Nanobody substitutions against a MOSC domain-containing protein from Eubacteriales

Target sequence: MWIVQGISKKKDDVWKNHQEIFLQTSKDENISLITSKGYDSLTQDIIKGFCHFKFKANFVIKGIDLEKITINTLLTIGDAVIKITEIEKKCHQQCPAFTKNHSCTLGQQIFFGKVVQEGLVKKGAKVNI

Starting nanobody (both chains numbered sequentially): EVQLQASGGGFVQPGGSLRLSCAASGSISSLDMVGWFRQAPGKEREFVSAILMDGSGRSYYADSVKGRFTISRDNSKNTVYLQMNSLRAEDTATYYCAPIEDDGRSFTIDYWGQGTQVTVSS

Folding the sequences together gives this model.
């Protein structure tokens, strides 16, 4: 069971949390998504890197099985549909989270898509493939 | 295409202070982040500090420099600074500033410049 746990969007250069948003095909071409595991890592990791410094997700998805997600997967999220465009945020070897005895897996919890069907998305909405 | 160049290094005694400057070829407000890095002889380049170039001005530090170093920016001078206080011999390194850009899918650092030498010795 995959559920929208969190919704955020950048408005006037500030990221704001929302209980719901309406996704539009012409305006929502770069949707960022993160698993609940990845979201916990953003806030709780002791060793931090560039993702911890800057990355913000539009959607936090609880329970998602990333092995079922590939590029071009159509993800139904509330009343909207997102086509997955990227399945990982790439690491940089100068990132402070990538050290000699530590491998950062946060980027593996991040994926991206574009809206292909408009619709309303609320916190608690079901997510399906 | 914004290139950054570090300057302001020198020789200083332990416990002393230096302020490094990071001058930009274009507007620093167009960048995602600016980072300071350092490399001592025989060691890998390591992260020192970063500042977000958004309106928040949030800054981040390696554990080894927290409380001693402060990163800041002055948009009117198109410059990022690294104030280094309570310097130690272990801070001896070539210091680099670089843009850390985010194209959405990855972070990139495309230019390092020559850096500026900081030597902490009695």
């Amino acid at each position: 069971m995959w559920i929208v746990q969190g919704i955020s969007k950048k408005k006037d250069d500030v990221w704001k949390n929302h209980q719901e948003i309406f996704l539009q095909t012409s305006k929502d071409e770069n949707i960022s998504l993160i698993t609940s595991k990845g979201y916990d890592s953003l806030t709780q990791d002791i060793i931090k890197g560039f993702c911890h410094f800057k990355f913000k997700a539009n959607f936090v998805i609880k329970g998602i099985d990333l092995e079922k997600i590939t590029i071009n997967t159509l993800l139904t999220i509330g009343d909207a549909v997102i086509k997955i465009t990227e399945i990982e945020k790439k690491c940089h070897q100068q990132c402070p989270a990538f050290t000699k005895n530590h491998s950062c897996t946060l980027g593996q919890q991040i994926f991206f898509g574009k809206v292909v069907q408009e619709g309303l998305v609320k916190k608690g909405a079901k997510v399906n493939i | 295409e914004v290139q950054l160049q570090a300057s302001g290094g020198g020789f200083v005694q332990p416990g002393g202070s230096l302020r490094l400057s990071c001058a930009a070829s274009g507007s620093i407000s167009s960048l995602d982040m600016v980072g300071w890095f350092r490399q001592a002889p025989g060691k890998e380049r390591e992260f020192v500090s970063a500042i977000l170039m958004d309106g928040s001005g949030r800054s981040y530090y390696a554990d080894s420099v927290k409380g001693r170093f402060t990163i800041s920016r002055d948009n009117s001078k198109n410059t990022v600074y690294l104030q280094m206080n309570s310097l130690r011999a272990e801070d001896t390194a070539t210091y680099y500033c670089a843009p850390i850009e985010d194209d959405g899918r990855s972070f990139t650092i495309d230019y390092w410049g020559q850096g500026t030498q900081v030597t902490v010795s009695s």

All structures and binding outcomes here are in silico predictions, with designs judged by a model's interface score.

1. The CDR3 mutant Arg105Pro, Ser106Pro, Phe107Ile came out far behind the starting design in the prediction. Arg105 had formed a salt bridge with target Glu86 and a backbone hydrogen bond with target Lys90, which Ser106 also touched. Phe107 had nestled against target Phe50, Cys51, Lys54 and Lys89. None of the replacements held a steady contact, and the pose shifted. Proline lacks a backbone NH and restricts loop shape, which may have compounded the loss of the ring.

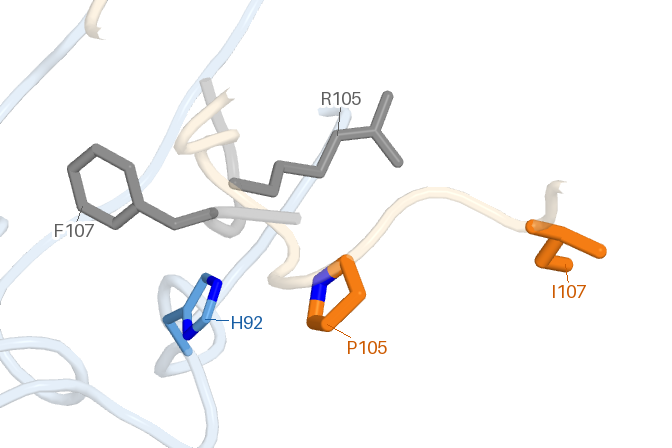
Phe107Ile and Arg105Pro near target His92, with the old binder laid onto the new pose (old side chains gray, new orange, target blue). Here and below, any dashes link polar atoms that lie close in one sampled model; the text goes by what most predictions agree on, which may be fewer bonds.

2. Gly55Arg, Gly104Trp and Arg105Asn together were superior by the score and became the running best. In CDR2, Arg55 reached target Asp12 and Asp13 with hydrogen bonds, where glycine had made no lasting contact. Trp104 kept the backbone hydrogen bond to target Lys89 and added packing against target Asn30 and Phe112. Asn105 traded the salt bridge with target Glu86 for a hydrogen bond, kept its backbone pairing and also met Phe112. The broader interface probably helped, though no substitution could be credited alone.

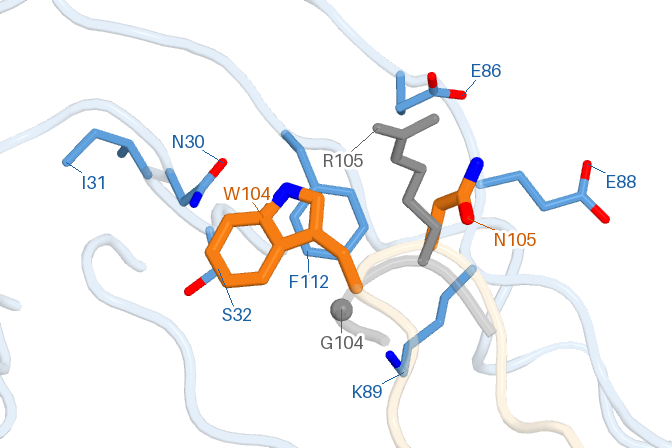
Arg105Asn and Gly104Trp beside target Asn30, Glu86, Lys89 and Phe112.

3. Asp54Tyr, Ile100Met and Phe107Arg made a mutant far inferior by the score, with no reliable placement on the target. Asp54 had only grazed target Asp13, but Ile100 and Phe107 had both covered target Phe50. Arginine at 107 plausibly suited neither that hydrophobic ring nor the target's neighboring lysines.

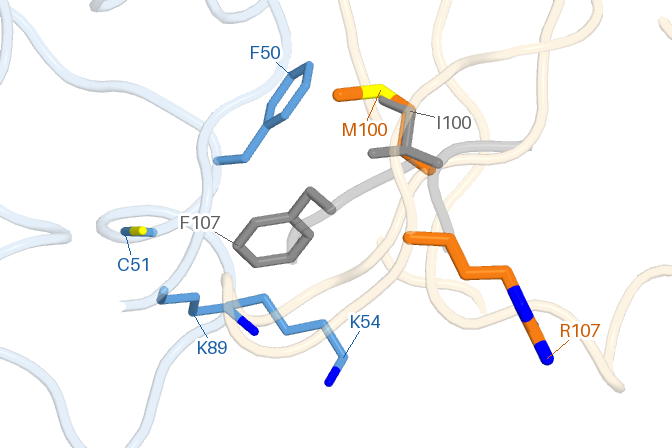
Phe107Arg and Ile100Met, laid onto the earlier design's pose, with target Phe50, Cys51, Lys54 and Lys89.

4. With Met53Gly and Ser106Phe, the prediction put the mutant ahead, and both were carried forward. Binder position 53 in CDR2 had no steady contact before or after. Ser106 had rested against target Lys90, whereas Phe106 only brushed target Lys89 and Lys90. The contacts did not explain the gain.

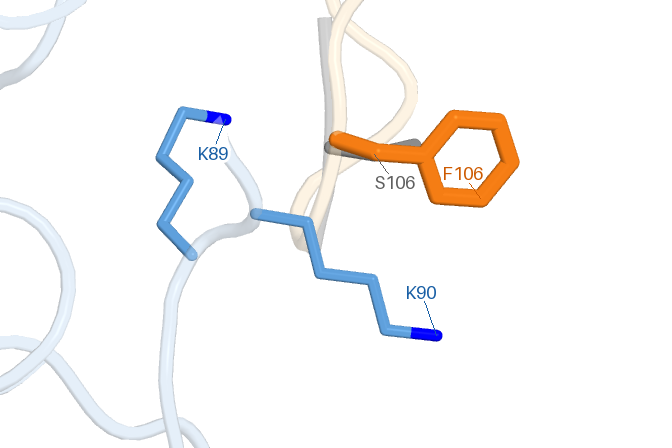
Ser106Phe next to target Lys89 and Lys90.

5. The mutant Arg55Lys, Asp102Gln, Phe107Leu fell far behind in the prediction and could not be docked with confidence. Arg55 had hydrogen-bonded to target Asp12 and Asp13, and Asp102 had formed salt bridges with target Lys54 and Lys89. Glutamine removed that negative charge just as leucine removed the ring lying against the same lysines, likely weakening their contacts twice over.

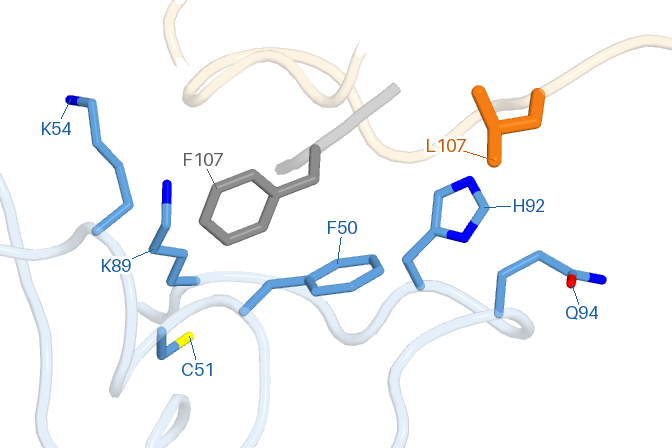
Phe107Leu, laid onto the earlier design's pose, among target Phe50, Cys51, Lys54 and Lys89.

6. By the score, Ala50Val, Asp102Lys and Ile109Asn were inferior to the running best. Val50 touched target Phe50 as well as Phe53, but Lys102 lost both salt bridges, as expected of a positive charge facing lysines. Polar Asn109 only skimmed target His92, where isoleucine had lain against target Phe50, His92 and Gln94. The pose moved, and binder Met33 and Phe47 left target Phe53.

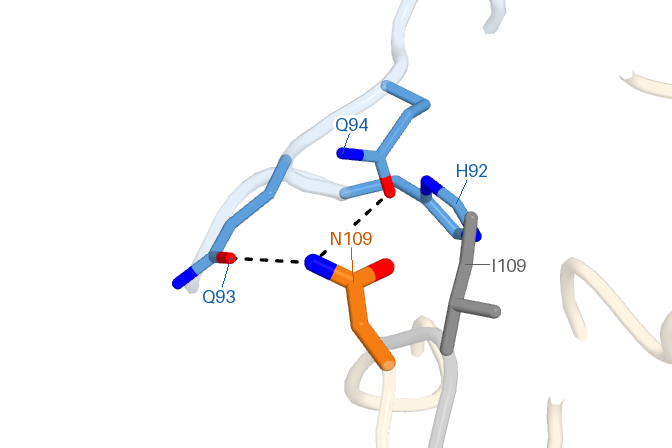
Ile109Asn near target His92 and Gln94, with the old binder laid onto the new pose.

7. Arg58Ser, Trp104Leu and Asp110Lys came out ahead in the prediction, giving a new running best. Ser58 in CDR2 made no steady contact, but it removed a positive charge close to target Lys56, perhaps easing repulsion. Leu104 preserved tryptophan's contacts with target Asn30, Phe112 and Lys89, suggesting that a large ring was unnecessary there. Neither residue at binder position 110 engaged the target.

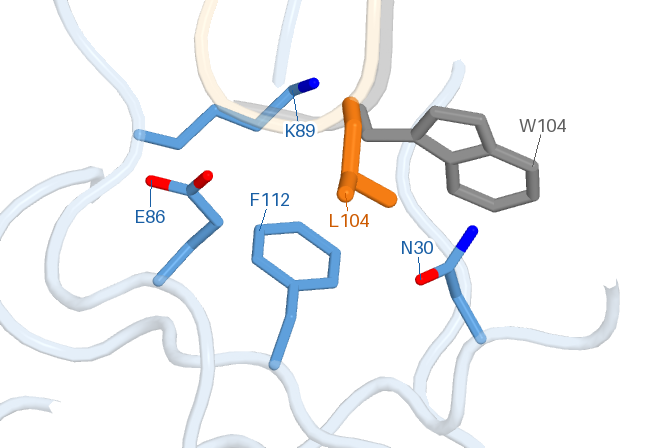
Trp104Leu with target Asn30, Glu86, Lys89 and Phe112.

8. The mutant Asp32Asn, Leu52Glu, Asp102His proved far inferior by the score. All three original residues had lain against target Lys54. Asn32 in CDR1 now hydrogen-bonded to it and Glu52 formed a salt bridge with it, while His102 replaced two salt bridges with packing and a hydrogen bond to target Lys89. Elsewhere, binder Met33 lost target Phe50 and Arg55 lost target Asp13. The new polar contacts apparently could not offset these losses.

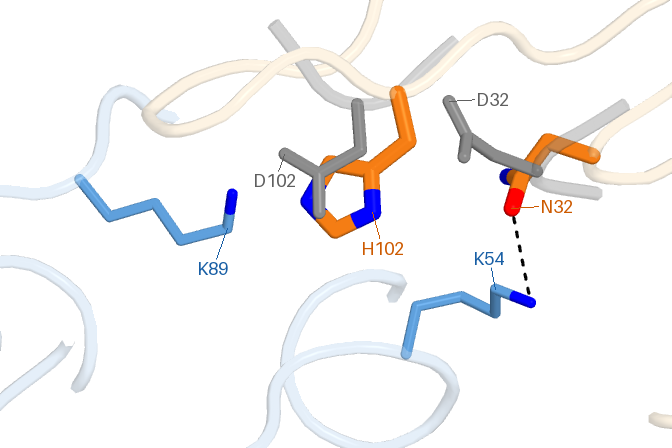
Asp102His and Asp32Asn around target Lys54 and Lys89.

9. Arg55Gly, Leu104Gly and Phe107Leu left the mutant far behind in the prediction, without a dependable pose. The glycines removed side chains that had touched target Asp13, Asn30 and Phe112, and may have loosened both loops. Leucine again stood in for the ring that had met target Phe50 and Cys51.

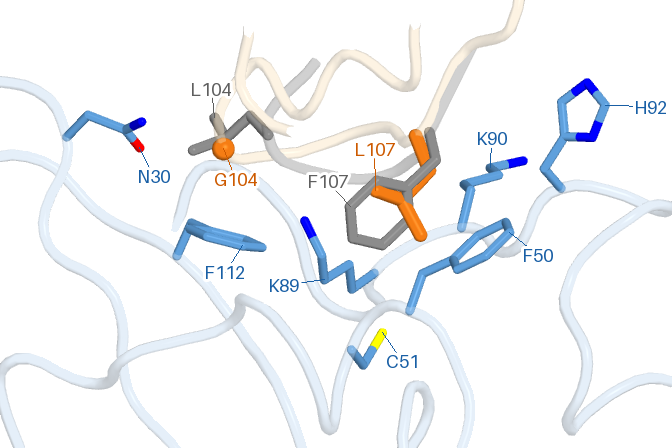
Phe107Leu and Leu104Gly with target Asn30, Phe50, Cys51, Lys89 and Phe112.

10. The pair Leu104Val and Phe107Ile was far inferior by the score. The shorter Val104 retained target Phe112 and the backbone bond to target Lys89 but no longer reached target Asn30. Ile107 touched target Phe50 and His92 while giving up Cys51, Lys54 and Lys89. Both side chains remained hydrophobic, so reach and shape seemed to matter too.

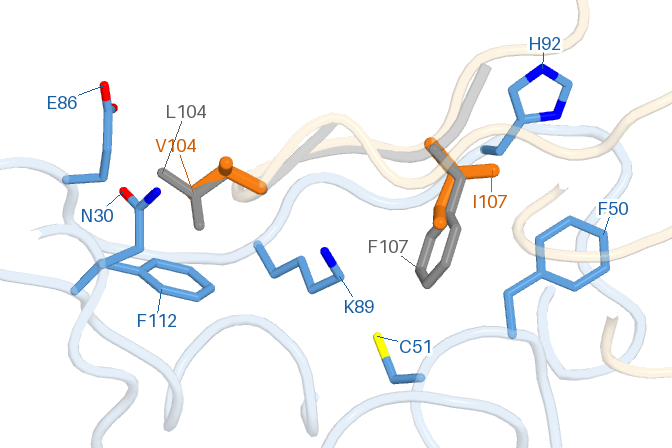
Phe107Ile and Leu104Val with target Asn30, Phe50, Cys51, His92 and Phe112.

11. For Met33Phe with Ile100Tyr, the prediction placed the mutant far behind and yielded no trustworthy pose. Met33 in CDR1 had fitted against target Phe50, Phe53 and Lys54, with Ile100 also on Phe50. Two bulky, rigid rings may have crowded a helical surface that the aliphatic side chains had accommodated.

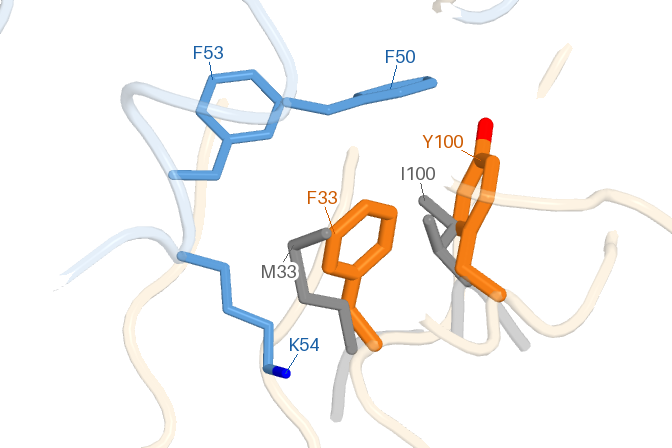
Met33Phe and Ile100Tyr facing target Phe50, Phe53 and Lys54.

12. Leu52Ser, Leu104Phe and Asn105Asp were far inferior by the score. Ser52 let go of target Lys54, while Phe104 kept leucine's contacts and added target Glu86. Asp105 gained a salt bridge with target Lys90 but put a negative charge beside Glu86, where asparagine had hydrogen-bonded. That repulsion may have contributed, along with binder Met33 and Ile109 both leaving target Phe50.

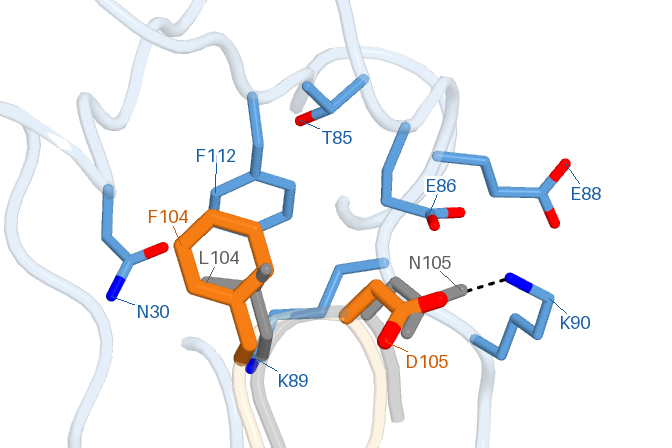
Asn105Asp and Leu104Phe near target Asn30, Glu86, Lys90 and Phe112.

13. The mutant Asp54Ser, Asn105Gly, Thr108Val finished far behind in the prediction. Binder positions 54 and 108 remained marginal contacts with target Asp13 and His92, respectively. Gly105 made a backbone hydrogen bond to target Lys89 but lost asparagine's contacts with target Glu86, Phe112 and Lys90, making it the likeliest cause.

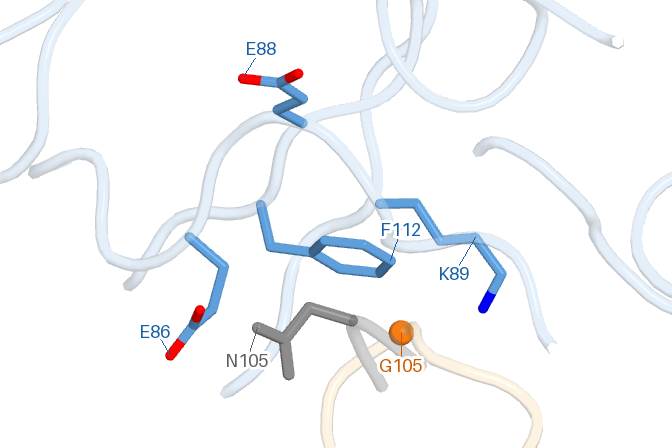
Asn105Gly beside target Glu86, Lys89 and Phe112.

14. Arg55Gly, Asn105Arg and Lys110Asp, all returns to starting residues, were inferior by the score. Gly55 scarcely met target Asp13, which arginine had engaged, and position 110 still had no steady contact. Arg105 restored the salt bridge with target Glu86 but lost target Phe112, and neighboring Leu104 lost target Asn30. The recovered charge pair apparently did not make up for the lost packing.

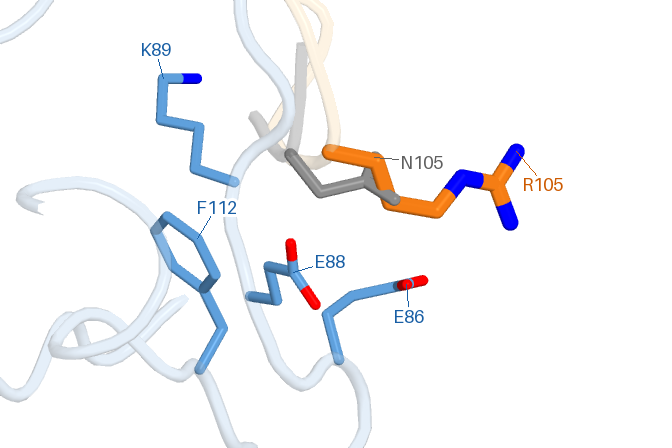
Asn105Arg near target Glu86, Lys89 and Phe112.

15. Arg55Lys, Ile100Met and Asn105Lys came out behind the running best in the prediction. Lys55 and Met100 preserved the contacts with target Asp13 and Phe50, respectively. Lys105 kept the backbone pairing with target Lys90 but lost both the hydrogen bond to target Glu86 and the contact with target Phe112. Binder Met33 and Ile109 also slipped off target Phe50, suggesting a poorer fit beyond the substituted sites.

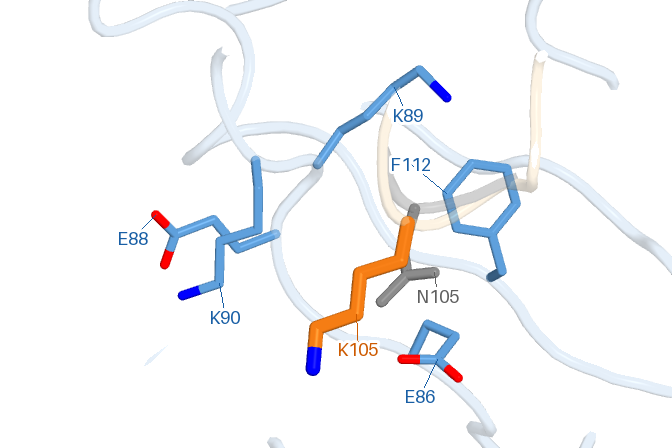
Asn105Lys with target Glu86, Lys89, Lys90 and Phe112.

The best design overall was mutant 7, far superior to the start by the score and with a confidently modelled interface. It carried Met53Gly, Gly55Arg, Arg58Ser, Gly104Leu, Arg105Asn, Ser106Phe and Asp110Lys.

Final sequence: EVQLQASGGGFVQPGGSLRLSCAASGSISSLDMVGWFRQAPGKEREFVSAILGDRSGSSYYADSVKGRFTISRDNSKNTVYLQMNSLRAEDTATYYCAPIEDDLNFFTIKYWGQGTQVTVSS

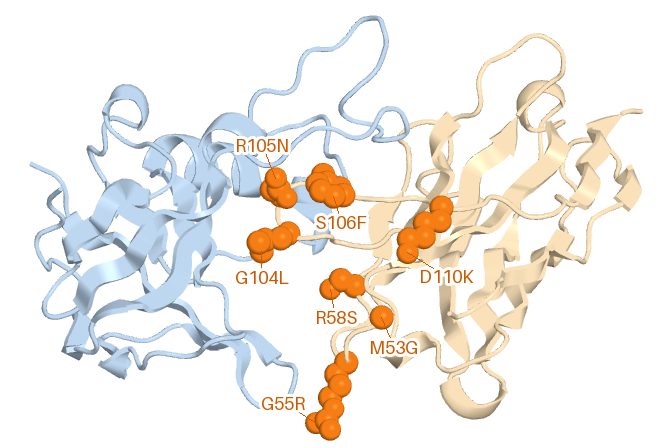
The final complex, with the target pale blue, the binder pale orange and side chains differing from the start as orange spheres.

The predictions favored hydrophobic cover for the target helix bearing Phe50 and Phe53, supplied by binder Met33, Ile100, Phe107 and Ile109 together with framework Phe37, Phe47 and Tyr60. Every mutant lacking Phe107 fell far behind, although that substitution never came alone. Target Lys54 and Lys89 were best served by the negative charge of Asp102. At binder position 104, leucine or tryptophan spanned target Asn30 and Phe112. At 105, compact, neutral asparagine hydrogen-bonded to target Glu86 while touching Phe112 and pairing its backbone with target Lys90. Arg55 extended the interface to target Asp13.

The predictions disfavored combinations that put prolines or glycines at the CDR3 contacts, added rings at both 33 and 100, removed the charge at 102, or charged position 105. Avoiding positive charge at binder position 58, near target Lys56, may also have helped.